Interviewer: The target is DNA-directed RNA polymerase subunit H from the DPANN group.

Target sequence: MRGDMVEKKIDILKHVLVPKHQILSEKEKLQVLEEYNISPIQLPVIKSKDPIVKAMDAKIGDIIMILRKGPSGEYKYYRRVAD

Starting minibinder sequence: SKEELIEQALEYVEEQYKDIVENPFLGQSEIEKAEAVMDSLLIYLLAEGVSDRVAELIYEEYEERVEEEDPENPLEVMKEIIREVLEEYLQ

Designer: All structures and binding changes here come from a computational model assessing predicted interfaces, not from measurement.

Interviewer: What does Y12L do in the binder's first helix?

Designer: It is predicted to bind worse, so the starting design stays the baseline. Y12 rests against target D50 and hydrogen bonds to it, whereas leucine finds no stable partner, probably for lack of reach. Binder Y44 also loses target P51.

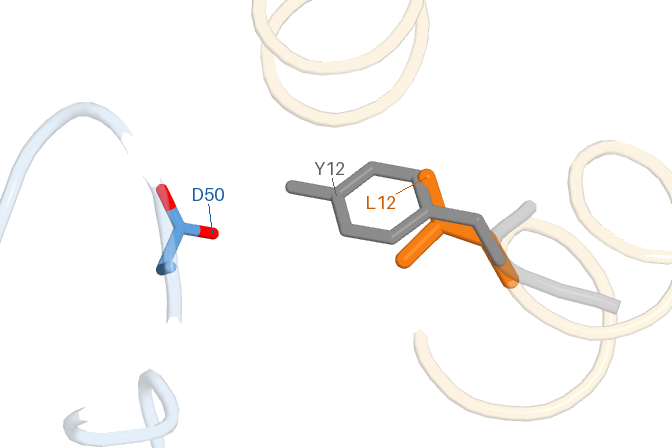
Y12L beside target D50, with the old side chain gray, the new one orange and the target blue. Dashes in these pictures mark polar contacts in a single prediction; the text follows the consensus of the predictions, so the two can differ.

Interviewer: And Y59H, in the third helix?

Designer: That design is predicted to bind better and becomes the baseline. Tyrosine hydrogen bonds to target R68, which the smaller histidine only grazes, and binder L26 leaves target P44. These contacts don't explain the gain.

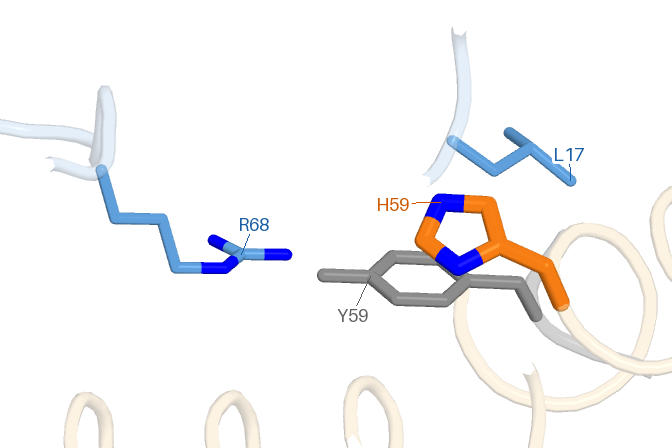
Y59H with target L17 and R68.

Interviewer: How does E15M+I20W+I43V+L46D fare, across the first two helices?

Designer: It is predicted to bind far worse. M15 gives up the salt bridge to target K47, as does binder D19, and D46 loses leucine's contact with target H15. W20 and V43 touch additional target residues, apparently without compensating. No single mutation can be blamed.

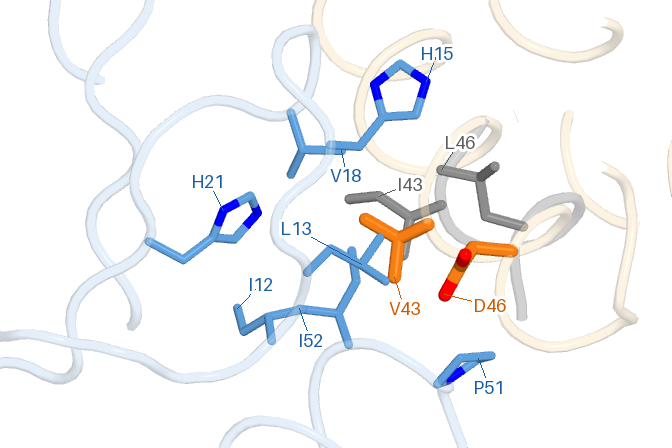
I43V and L46D near target H15, V18, P51 and I52.

Interviewer: What about F25M, in the loop after the first helix?

Designer: Predicted binding is far worse. F25 lies against target Y36, I38, L43 and P44, a largely hydrophobic patch. Methionine keeps only P44 of these and picks up target Y77. A flexible chain seems a poor substitute for the broad, flat ring.

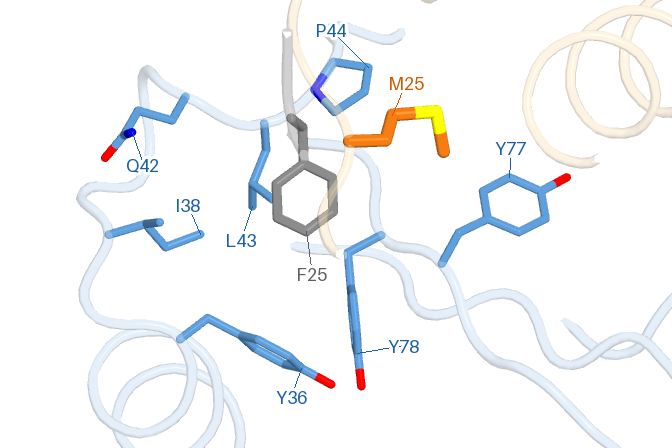
F25M among target Y36, I38, L43, P44 and Y77.

Interviewer: What happens with I20V in the first helix?

Designer: This too is predicted to bind far worse. Isoleucine leans on target R79, while valine, one carbon smaller, hardly reaches it. Binder F25 also loses target Y36 and I38, and binder D19 its salt bridge, so I20 may help position its neighbours.

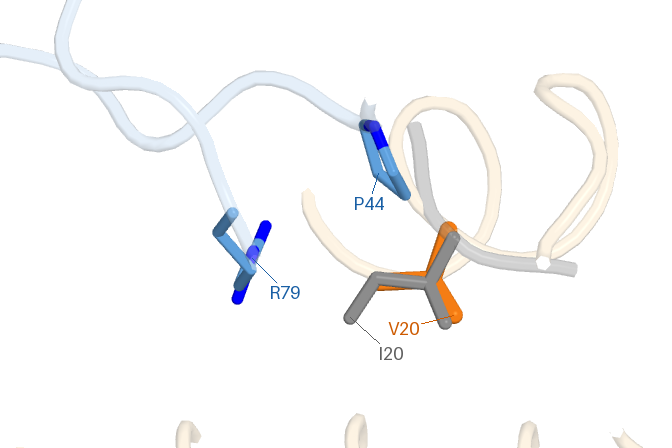
I20V beside target P44 and R79.

Interviewer: And the charge reversal E32R, in the second helix?

Designer: The prediction is worse binding. Arginine keeps the contact with target Y75 and adds a hydrogen bond to the backbone of target S72. However, binder D19 and Q28 lose target K47 and Y77 respectively, which may outweigh the new bond.

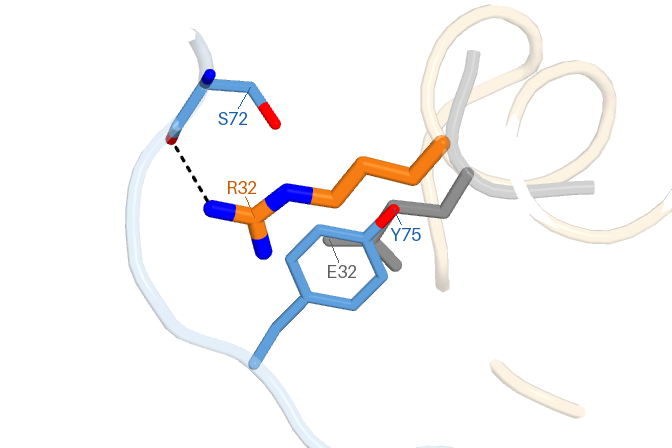
E32R with target S72 and Y75.

Interviewer: The next trial is E15D+Q16R+E32T+L42I, in the first two helices. What comes of it?

Designer: It is predicted to bind far worse. The shorter D15 loses the salt bridge to target K47, R16 lacks glutamine's hydrogen bond to target R79, and T32 no longer meets target Y75. I42 gains firmer contact with target L17, but the combined losses seem to dominate.

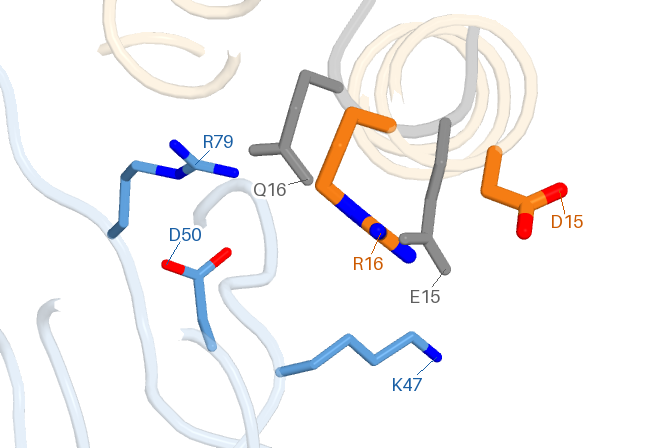
Q16R and E15D near target K47, D50 and R79.

Interviewer: What does P24G do in the loop?

Designer: Predicted binding is about the same, so proline stays. It has no lasting target contact, and glycine only brushes target Q42 and P44. Binder F25 gains a backbone hydrogen bond with target Q42 but loses target L43, and binder D19 loses its salt bridge. Such exchanges may cancel out.

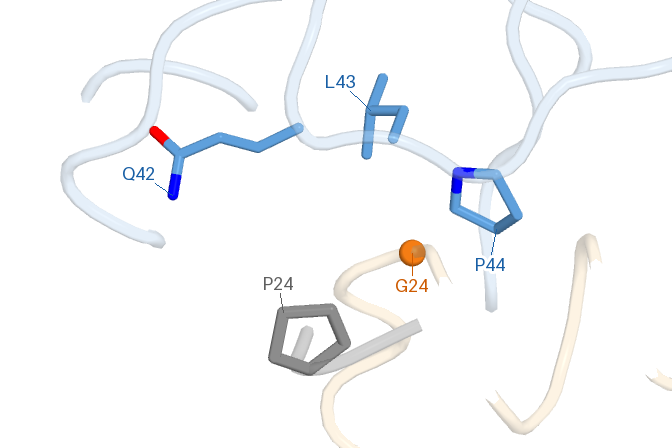
P24G near target Q42, L43 and P44, with the old binder laid onto the new pose.

Interviewer: And F25Y, next door?

Designer: Tyrosine is predicted to bind worse. It keeps target P44 and hydrogen bonds to the backbone of target Y78, but leaves target Y36, I38 and L43. The hydroxyl may draw the ring away from that patch, so being aromatic seems insufficient.

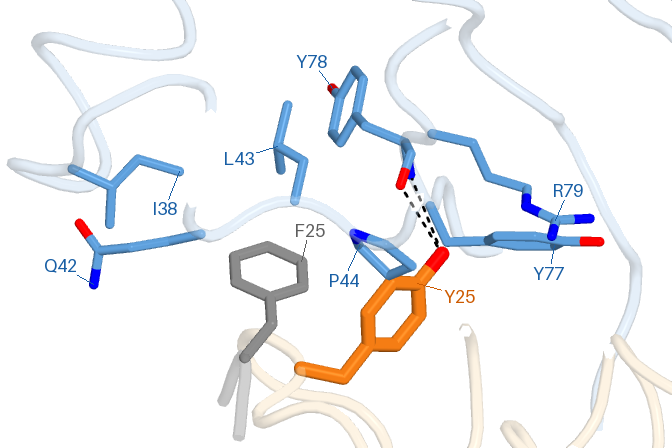
F25Y among target I38, L43, P44 and Y78.

Interviewer: How about Y12F+Q16N+D19L+E32Q, in the first two helices?

Designer: The combination is predicted to bind better and joins Y59H in the baseline. L19 trades aspartate's salt bridge with target K47 for packing against target V45 and K47, whose long carbon chain can suit leucine. F12 still touches target D50 without the hydrogen bond, N16 preserves the bond to target R79, and Q32 stays on target Y75. The new packing may help, but no mutation is isolated.

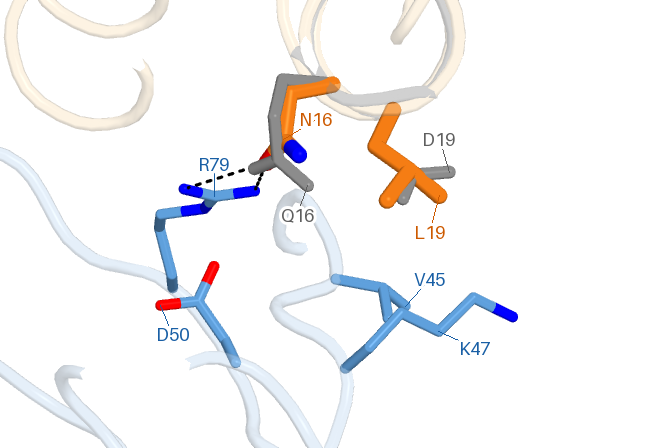
D19L and Q16N with target V45, K47, D50 and R79.

Interviewer: From there, what does F12M do?

Designer: It is predicted to bind worse. Methionine loses the ring's contact with target D50, much as leucine does. Together, these trials suggest that this first-helix position needs an aromatic ring more than a hydroxyl.

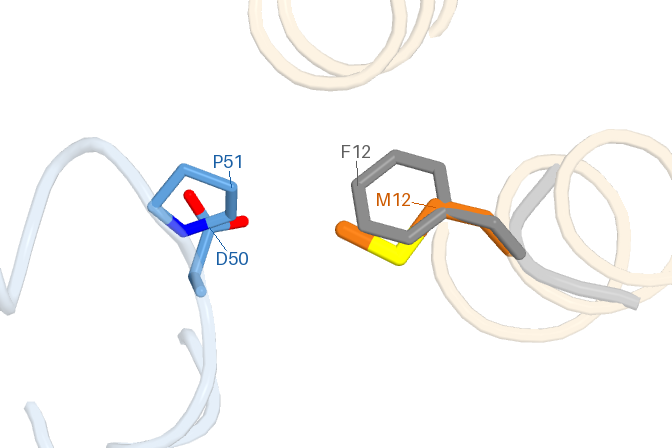
F12M beside target D50 and P51.

Interviewer: What about E35Q+I43L+L46Y+E56N, in the second and third helices?

Designer: Far worse binding is predicted. In the baseline, E35 forms a salt bridge with target R68, I43 sits on target V18 and I52, and L46 and E56 meet target H15 and L17 respectively. The variant cannot be placed reliably on the target, so which contacts fail is unknown.

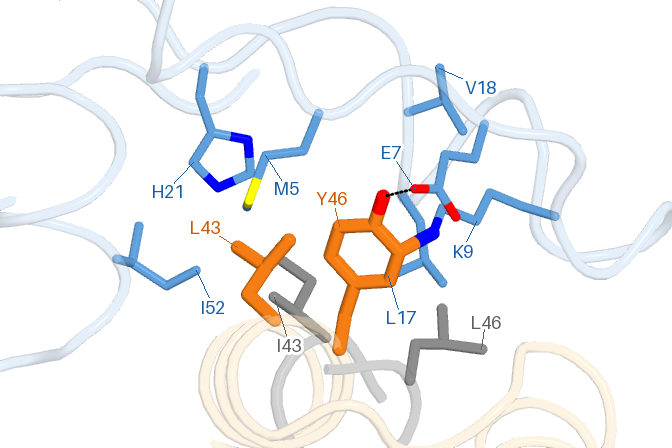
I43L and L46Y with target L17, V18, H21 and I52.

Interviewer: And I20W+I31N+I43F+E63Y, spread over three helices?

Designer: This is also predicted to bind far worse, again without a trustworthy bound arrangement. Binder I31 and E63 have no stable target contacts in the baseline, while I20 and I43 do. Large rings at those two sites might crowd the interface, but that is conjecture.

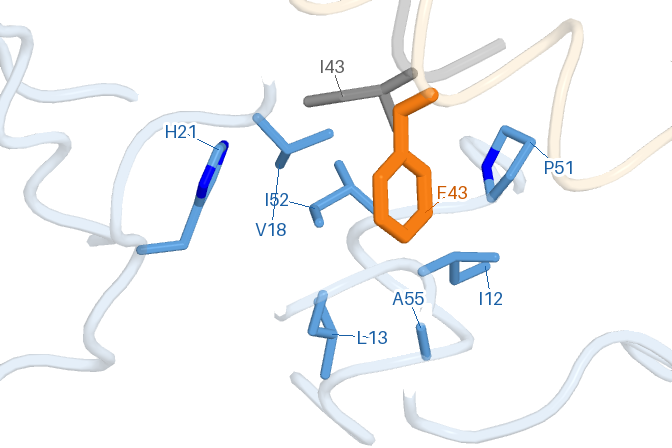
I43F among target I12, V18, P51 and I52.

Interviewer: What does A55L do in the binder's third helix?

Designer: It leaves predicted binding essentially unchanged and isn't kept. Leucine settles against target L17, which alanine scarcely reaches, and binder L46 gains target I12. But binder E56 loses L17, so one contact may simply replace another.

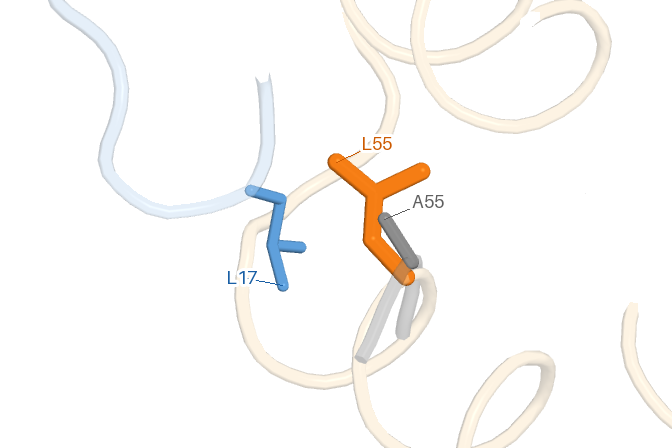
A55L beside target L17.

Interviewer: And I43Y alone, in the second helix?

Designer: It is predicted to bind far worse. Tyrosine retains target V18 and I52 and adds target I12, P51 and A55, so lost contacts aren't the explanation. A bulky ring with a polar tip may fit this hydrophobic site poorly despite touching more of it.

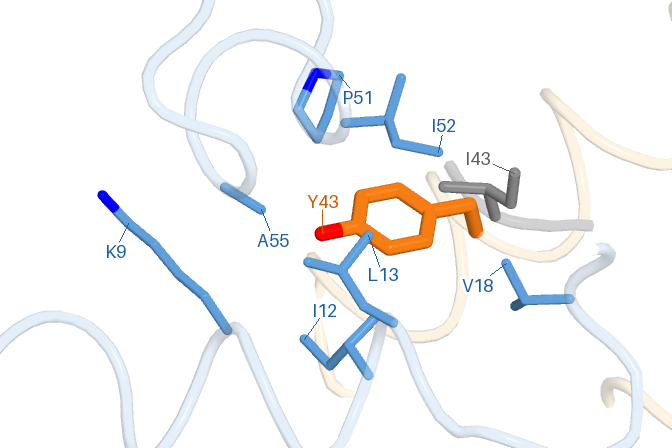
I43Y among target I12, V18, P51, I52 and A55.

Interviewer: How does E15K+F25L+E35N+E63D fare, spanning three helices and the loop?

Designer: The model predicts far worse binding, and the binder shifts on the target. K15 loses target K47, plausibly through charge repulsion, and L25 leaves the hydrophobic patch. N35 keeps the hydrogen bond to target Y75 but cannot form the salt bridge with target R68. Position 63 still has no stable contact. The effects can't be separated.

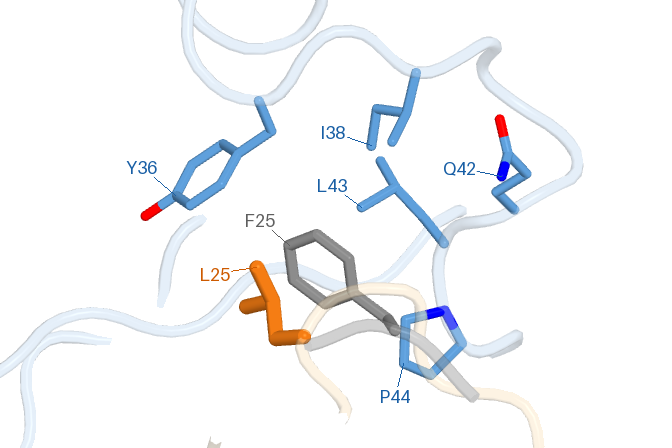
F25L with target Y36, I38, L43 and P44.

Interviewer: Which design comes out best overall?

Designer: The one carrying Y12F+Q16N+D19L+E32Q+Y59H. It is predicted to bind far better than the start, with a confidently modelled interface.

Final sequence: SKEELIEQALEFVEENYKLIVENPFLGQSEIQKAEAVMDSLLIYLLAEGVSDRVAELIHEEYEERVEEEDPENPLEVMKEIIREVLEEYLQ

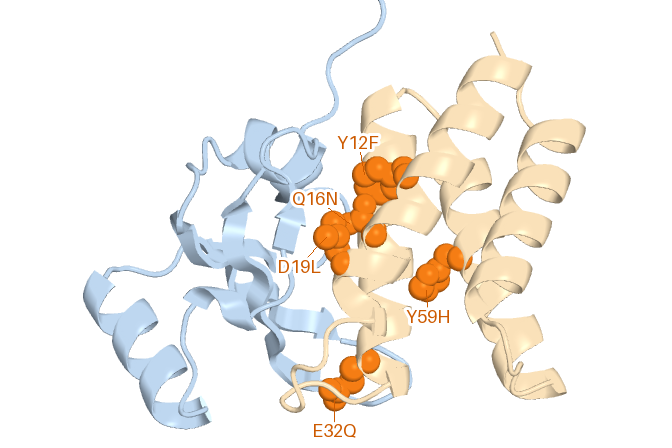
The final complex, with the target pale blue, the binder pale orange and side chains that differ from the start as orange spheres.

Interviewer: So what does this target want from a binder?

Designer: The predictions favor closely fitted hydrophobic side chains: phenylalanine at binder position 25 for target Y36, I38, L43 and P44, isoleucine at 20 for target R79, isoleucine at 43 for target V18 and I52, and an aromatic ring at 12 for target D50.

Around these, the favored binder has L19 against target V45 and K47, E15 beside that same lysine, N16 and S40 hydrogen bonding to target R79, Q32 on target Y75, and acidic E35 and D39 paired with target R68. Their individual contributions are less certain. Histidine is favored over tyrosine at 59, for unclear reasons.

The predictions argue against leucine or methionine at 12, valine at 20, methionine or tyrosine at 25, arginine at 32 and tyrosine at 43. They favor preserving the fit at these positions over simply adding a hydrogen bond or touching more of the target.